Side-chain chemistry at a nanobody interface with a DsrE/DsrF family protein

A surface rich in charged and polar side chains poses a hard problem for a binder: water already satisfies these groups, and covering them pays only if the new partners fit in both shape and chemistry. Here such a surface belongs to an intracellular sulfur oxidation protein of the DsrE/DsrF family from Gammaproteobacteria, and the binder is a nanobody. All structures and binding changes are computed, not measured.

Target sequence: MAITQLLIHAPTVDALKRAQNNARNLLKLEPDAQIEIVINGPATALAVTLSDEDILSRLVICRNSLQAQTLSAQDQVKQVDAAVQYLAHQQAKGWSYIRA

Starting nanobody: QVQLVETGGGLVQPGGSLRLSCTASGFTFKKSWMYWVRQAPGKGLEWLSEINWLGNGKSYADSVKGRFTISRDNAKNTLYLQMNSLQPDDTAVYFCAKPENNSGSYLDELAYWGQGTQVTVSS

The two are predicted to dock like this:
């Protein structure tokens, strides 16, 4: 059985709140699951305020969204040029996708 | 000044194992995503694996999935690649790398590279 590789797309504030719980719930069931929470749009404003290290280690924030909202991400948080490109590339590598 | 130094390469027979190490200095290793990349003779760079700064998120290229394991020891500022079931096609120079400011996971975003360590798989 292959290890689960899941992209949780969080484009809104409410989606990001759900994405955090989705990740926690899946990890309780599958501790080895590989989970990334991909942030764009209005969710970006919430994402930059988060401090839970386990959640931060899984965040991928769209740089275009940071620039458009004049926000800075935490130092350790991964940034990508555009969430749409990253999501497409990761799915091409076999990652599963949900929109929270 | 960022420095990445790979060690642990060598000659191994097909089916064998090696563990590569990458010792890091000049940056906050425990906040950095880290990467392994290889270059086989006469070929381009091949992205192999990434690991997030906590070590709880890892990704692998299909060519090495199930055989290679990335890991890190943040107390020792060291990144590892455990390579099992090695085949002649795994012969390459292996590099550890990092991007500027944790920007992305693509080869063209990796800004700092080690000098590499040679792995040769031959009967």
């Amino acid at each position: 059985m292959a290890i689960t590789q899941l992209l949780i797309h969080a484009p809104t504030v409410d989606a990001l709140k759900r994405a955090q719980n989705n990740a926690r719930n899946l990890l309780k069931l599958e501790p080895d699951a590989q989970i990334e929470i991909v942030i764009n749009g209005p969710a970006t404003a919430l994402a930059v305020t988060l401090s839970d290290e386990d959640i931060l280690s899984r965040l991928v924030i769209c740089r275009n969204s940071l620039q458009a909202q004049t926000l800075s991400a935490q130092d350790q948080v991964k940034q990508v040029d555009a969430a749409v490109q990253y999501l497409a590339h990761q799915q091409a590598k076999g990652w599963s996708y949900i929109r929270a | 000044q960022v420095q990445l130094v790979e060690t642990g390469g060598g000659l191994v027979q097909p089916g064998g194992s090696l563990r590569l190490s990458c010792t890091a200095s000049g940056f906050t290793f425990k906040k950095s995503w880290m990467y392994w990349v290889r270059q086989a003779p006469g070929k381009g760079l091949e992205w192999l694996s990434e690991i997030n700064w906590l070590g709880n998120g890892k990704s692998y290229a299909d060519s090495v999935k199930g055989r290679f394991t990335i890991s890190r020891d943040n107390a020792k500022n060291t990144l590892y690649l455990q390579m099992n079931s090695l085949q002649p096609d795994d012969t390459a120079v292996y590099f550890c790398a990092k991007p500027e400011n944790n920007s992305g996971s693509y080869l063209d975003e990796l800004a700092y590279w080690g000098q590499g360590t040679q792995v040769t798989v031959s009967s």

Numbering runs sequentially along each chain, without an antibody scheme. Each round makes replacements in the reference, the best binder so far, and is judged against it.

In the model, does G104A tighten or loosen the complex? It tightens the modelled complex greatly and becomes the reference. This CDR3 position gives up its backbone hydrogen bond with target Gln79, while binder Ser105 gains one and binder Trp53 bonds to target Glu53. Alanine itself has no steady contact, so the benefit may come from rearrangement around it.

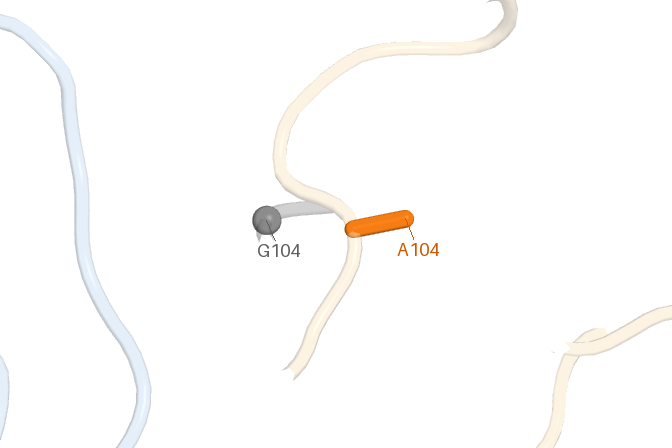
G104A, with the old binder laid onto the new pose, old side chains gray and new orange; target residues, blue in close-ups, are too distant to draw here. In every panel, a dashed line is a polar contact in that particular model; a bond that most other predictions lack is treated as absent in the text.

In which direction does S105A/E109D shift affinity? Downward; predicted affinity drops, and the reference stays. In CDR3, Ser105 loses its hydrogen bond to the backbone of target Gln79, and the shorter Asp109 lacks glutamate's salt bridge to target Arg63. Either loss could be responsible.

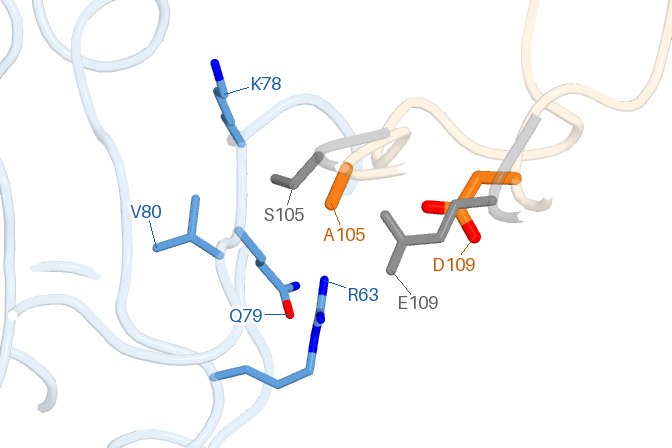
S105A/E109D near target Arg63, Lys78, Gln79 and Val80.

What is the impact of L54N on binding strength? Computed strength decreases sharply. Leu54 in CDR2 lies against target Glu53 and Ser57. Asparagine offers only a hydrogen bond to that serine, and binder Trp53 also stops packing against the glutamate. Nonpolar coverage of this helix seems worth more than another polar bond.

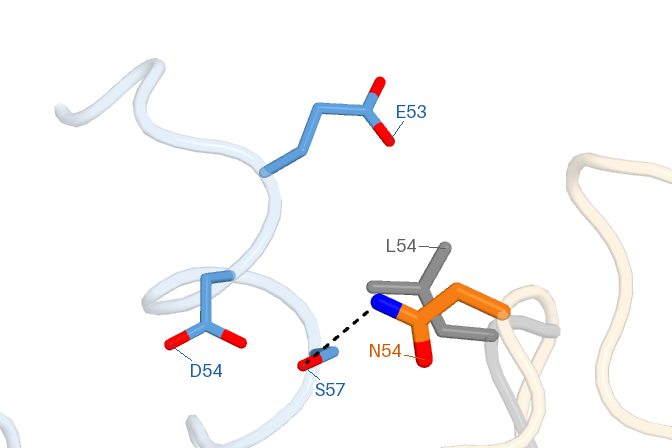
L54N beside target Glu53, Asp54 and Ser57.

If we introduce W53F/A104G, should we expect the binder to improve? Yes, improvement is expected, and both replacements enter the reference. Phe53 in CDR2 lets go of target Glu53 but still rests against Leu56, Ser57 and Gln76. With glycine restored, CDR3 trades contacts: binder Ser103 and Ser105 bond to target Arg63 and Lys78, while binder Glu109 loses its salt bridge. This round alone cannot divide the credit.

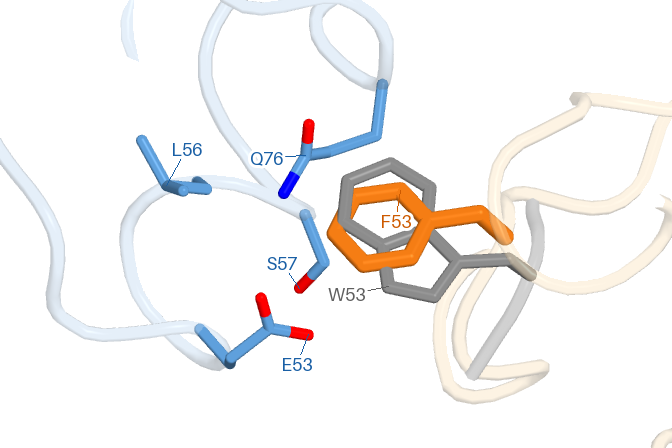
W53F among target Glu53, Leu56, Ser57 and Gln76.

Is binding increased, decreased or unchanged by W33T? Decreased, in the prediction. Trp33 in CDR1 lies against target Lys78 and hydrogen-bonds to the backbone of target Gln76. Threonine does neither, probably because it lacks the reach and broad face of the indole ring.

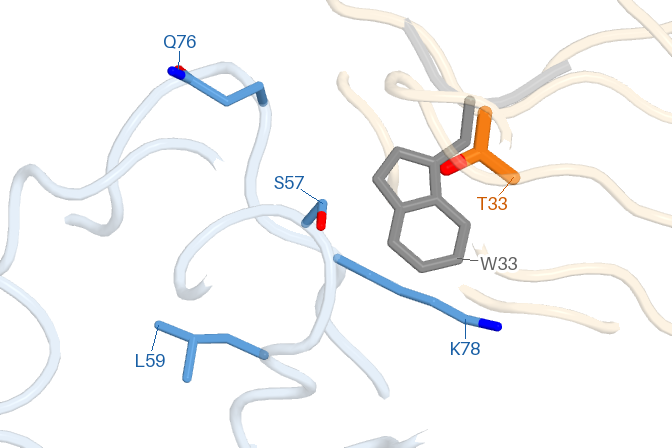
W33T with target Ser57, Leu59, Gln76 and Lys78.

Does S103R weaken or strengthen binding? It strengthens predicted binding and is carried forward. Serine's hydrogen bonds to target Arg63 and Gln79 give way to packing against both. Although this brings two positive side chains together, the long arginine may cover enough surface to outweigh the repulsion.

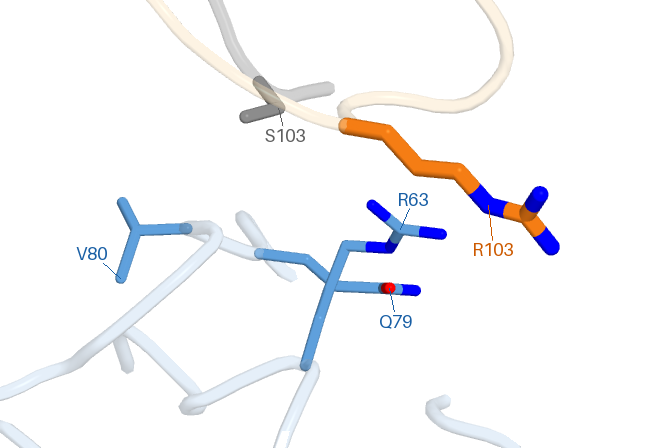
S103R near target Arg63, Gln79 and Val80.

Does S105A on its own tighten or loosen the complex? Neither; the modelled complex is about as tight, and serine stays. In this reference Ser105 only grazes target Lys78 and Tyr86, leaving little to lose. That casts suspicion on E109D in the earlier pair, though serine had a hydrogen bond at stake in that setting.

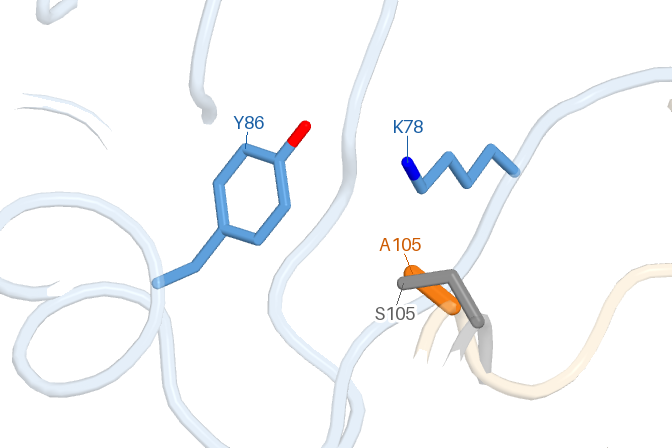
S105A beside target Lys78 and Tyr86.

Which way does R103E move affinity? Steeply downward, the model predicts. Glutamate still lies against target Arg63 and Gln79 and even adds a salt bridge to the former. The contacts do not explain the drop, a warning against judging by one charge pair.

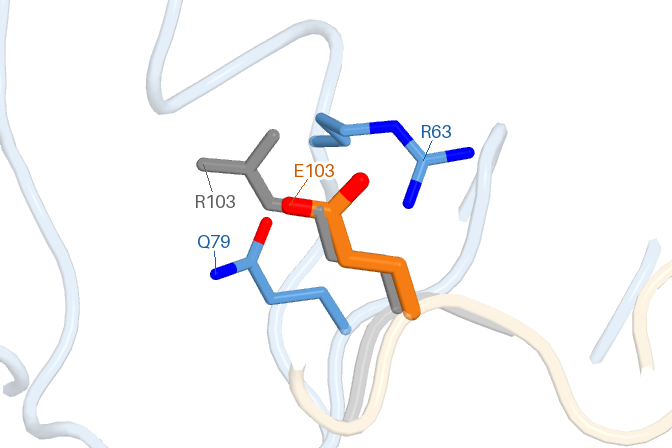
R103E with target Arg63 and Gln79.

How does E50N affect binding strength? Predicted strength falls greatly. Glu50 in CDR2 forms a salt bridge with target Lys78, despite sitting near the like charge of target Glu36. Neutral asparagine has no steady partner, and contacts shift elsewhere, with binder Lys31 losing its bridge to target Asp75. The attraction apparently outweighs the repulsion.

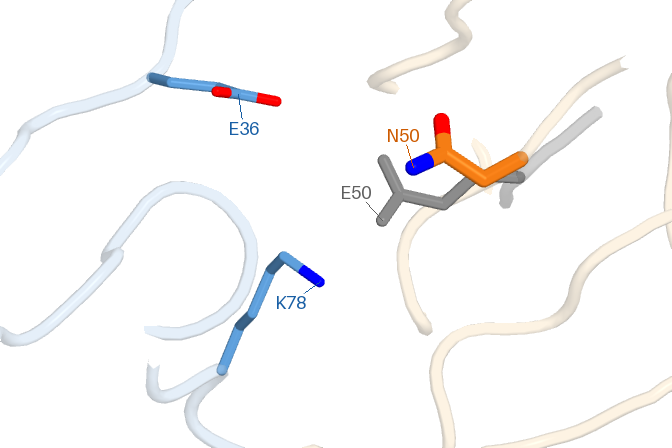
E50N near target Glu36 and Lys78.

Should we expect G104S to improve the binder? No, expect a large decline. Gly104 in this reference forms a backbone-to-backbone hydrogen bond with target Gln79, whereas serine merely brushes target Lys78 and Gln79. Binder Lys31 also loses its salt bridge. Alanine gave up the same backbone bond and fared well earlier, so that loss is an incomplete explanation.

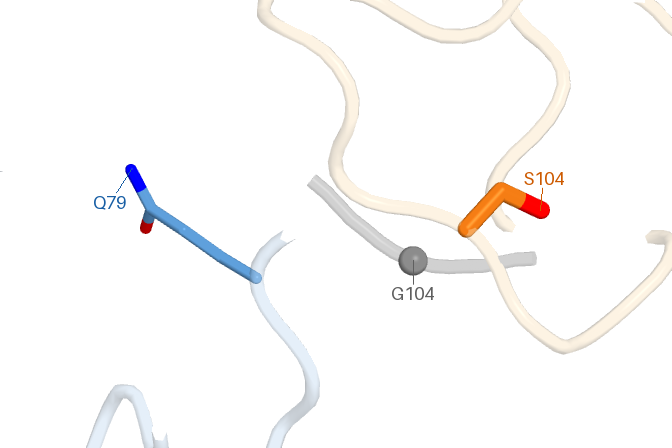
G104S beside target Gln79.

Does G104Q leave binding increased, decreased or unchanged? Greatly decreased, by computation. Glutamine leans on target Lys78, but the backbone bond disappears and the nanobody shifts, with binder Lys31 leaving target Asp75 and Gln76. A long polar side chain may not fit the original pose.

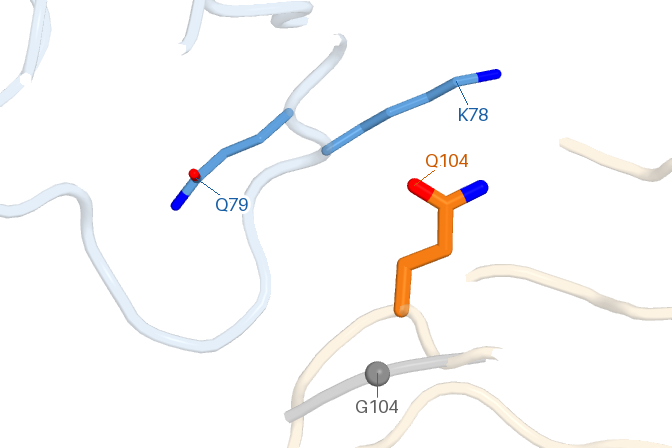
G104Q near target Lys78 and Gln79, with the old binder laid onto the new pose.

Does P99S/R103S strengthen or weaken binding? It weakens predicted binding. Position 99 in CDR3 has no steady target contact either way, while Ser103 only skims target Arg63 and Gln79, and binder Gly104 loses its backbone bond. This agrees with arginine's earlier advantage, although removing proline could also affect the loop.

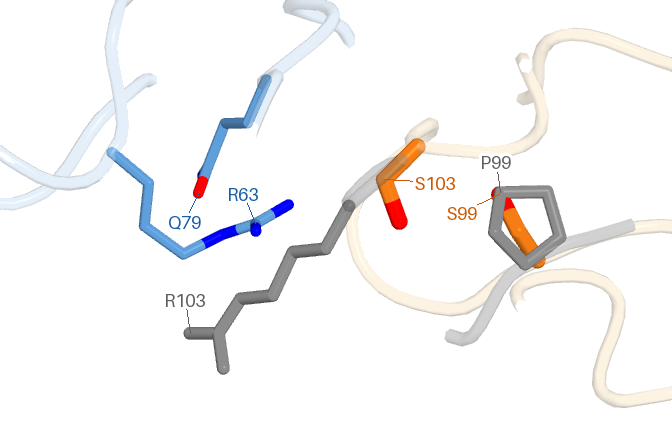
P99S/R103S with target Arg63 and Gln79.

Is the modelled complex tighter or looser with Y106V? It is looser. Tyr106 in CDR3 both rests against target His89 and hydrogen-bonds to it. Valine, short and without a hydroxyl, keeps neither interaction, which plausibly accounts for the decline.

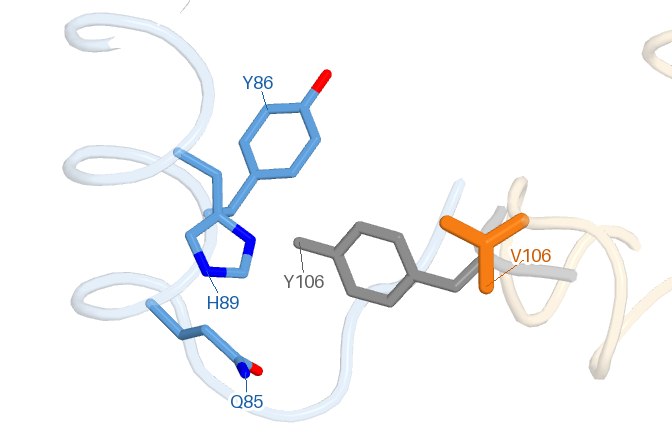
Y106V near target Gln85, Tyr86 and His89.

In which direction does K58H shift affinity? Neither; predicted affinity is about the same, and lysine stays. This CDR2 position bonds to target Gln34 through its backbone, which either residue can supply. Histidine's added packing there brings no evident benefit.

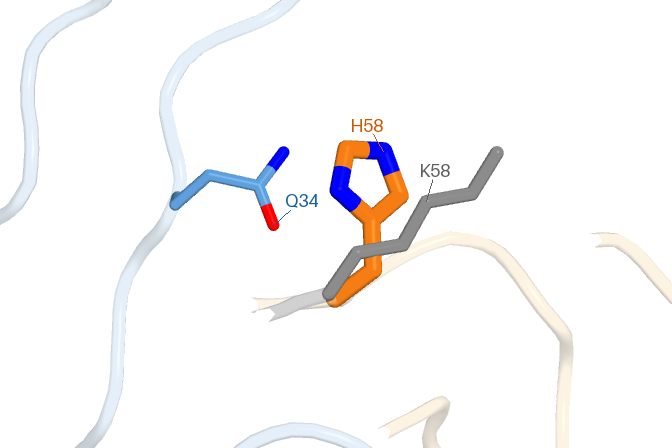
K58H beside target Gln34.

What does F53W do to binding strength? Computed strength decreases sharply. Tryptophan keeps phenylalanine's partners, reaches target Glu53 and adds a hydrogen bond to the backbone of target Gln76, so lost contacts are not the explanation. Perhaps the smaller ring fits with less strain. This isolated reversal supports W53F as a contributor to the earlier paired gain.

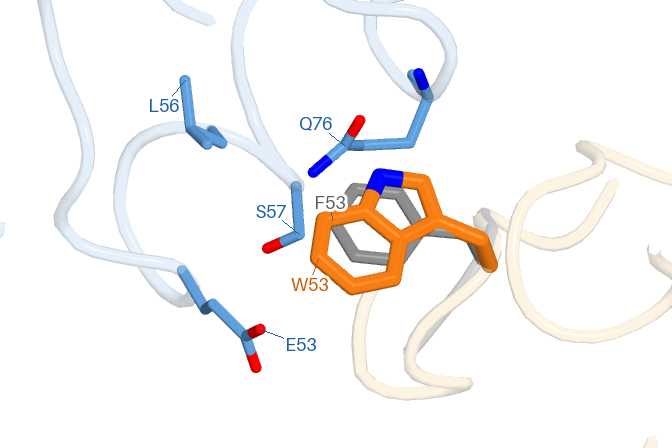
F53W among target Glu53, Leu56, Ser57 and Gln76.

Would Y35Q/Y106S be expected to improve the binder? No, a large decline is expected. Ser106 abandons target His89, and Gln35 in CDR1 loses tyrosine's faint touch on target Lys78. The result echoes Y106V, but the share due to each replacement is unknown.

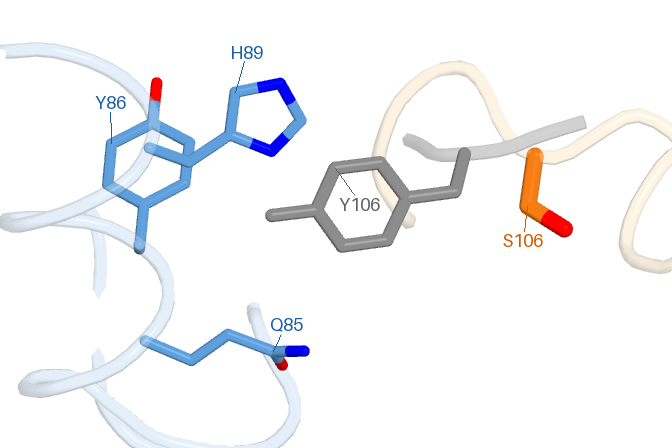
Y106S near target Gln85, Tyr86 and His89.

Is binding increased, decreased or unchanged with R103V? Predicted binding is greatly decreased. Valine meets target Arg63 and Gln79 just as arginine does, so the partners alone give no reason. A short, branched side chain may suit this loop less than a long, flexible one.

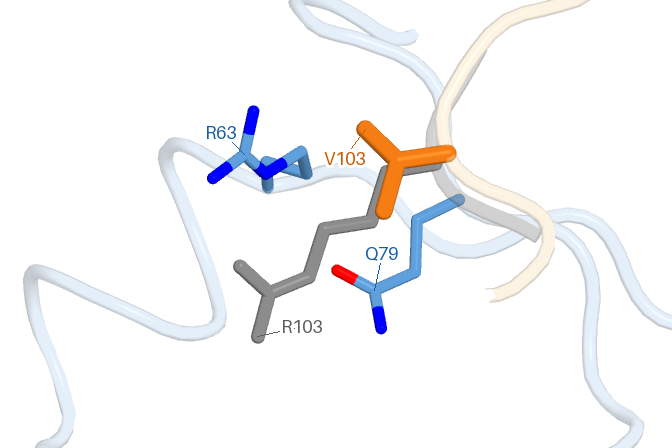
R103V with target Arg63 and Gln79.

Does G104N weaken or strengthen binding? It weakens modelled binding greatly. Asparagine keeps the backbone bond with target Gln79 and reaches target Val80, but binder Arg103 slips off that glutamine and binder Lys31 loses its salt bridge. As with serine and glutamine, a polar side chain here seems to disturb contacts elsewhere.

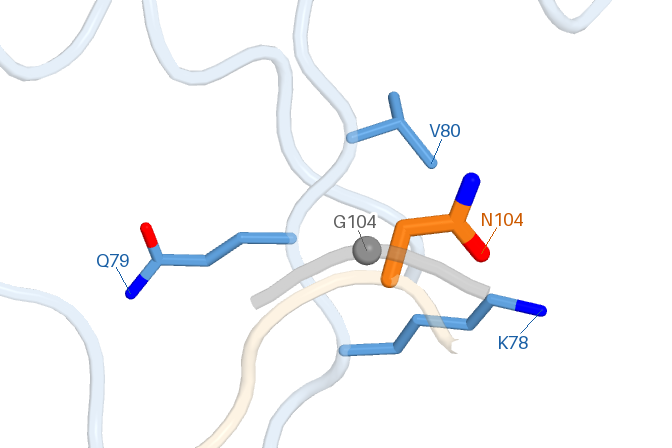
G104N beside target Lys78, Gln79 and Val80.

In the model, does E50W tighten or loosen the complex? It loosens the modelled complex. Tryptophan settles against target Glu36, and binder Tyr35 gains a hydrogen bond to target Lys78. These apparently fail to repay the lost salt bridge to that lysine, though the cost is smaller than with asparagine.

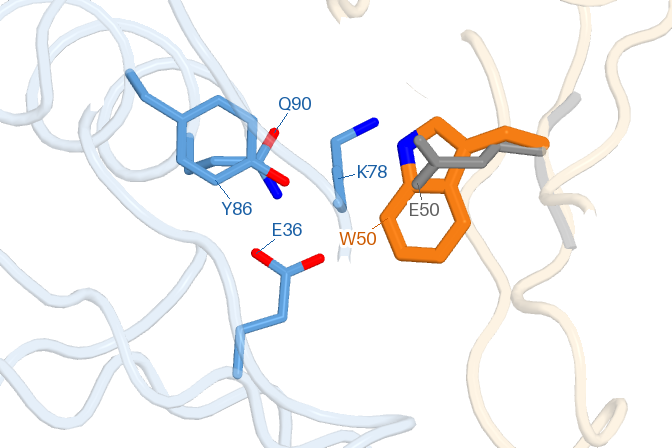
E50W among target Glu36, Lys78, Tyr86 and Gln90.

The best design overall differs from the start by W53F/S103R, with glycine back at position 104. It is predicted to bind far better than the start, and its interface is modelled with confidence.

Final nanobody: QVQLVETGGGLVQPGGSLRLSCTASGFTFKKSWMYWVRQAPGKGLEWLSEINFLGNGKSYADSVKGRFTISRDNAKNTLYLQMNSLQPDDTAVYFCAKPENNRGSYLDELAYWGQGTQVTVSS

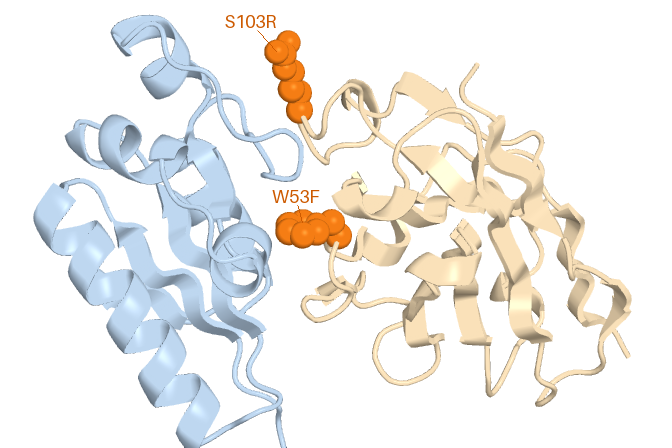
The whole final complex, with the target pale blue, the binder pale orange and the side chains changed by W53F/S103R as orange spheres.

The predictions favor a binder that covers the target helix around Ser57 with nonpolar side chains: phenylalanine rather than tryptophan at 53, and leucine at 54. Around target Lys78 they favor the broad ring of binder Trp33 and the negative charge of binder Glu50. In CDR3 they favor a long Arg103 against target Arg63 and Gln79, and Tyr106 reaching target His89. Binder position 104 is best kept small, as glycine or possibly alanine, which helped the starting design but is untested alongside Phe53 and Arg103. In the final binder, histidine at 58 and alanine at 105 are tolerated.

They disfavor polar side chains at binder position 104, glutamate or valine at 103, small substitutes for the rings at 33 and 106, and removal of the charge at 50. Even on this polar surface, an added hydrogen bond or salt bridge does not reliably improve predicted binding.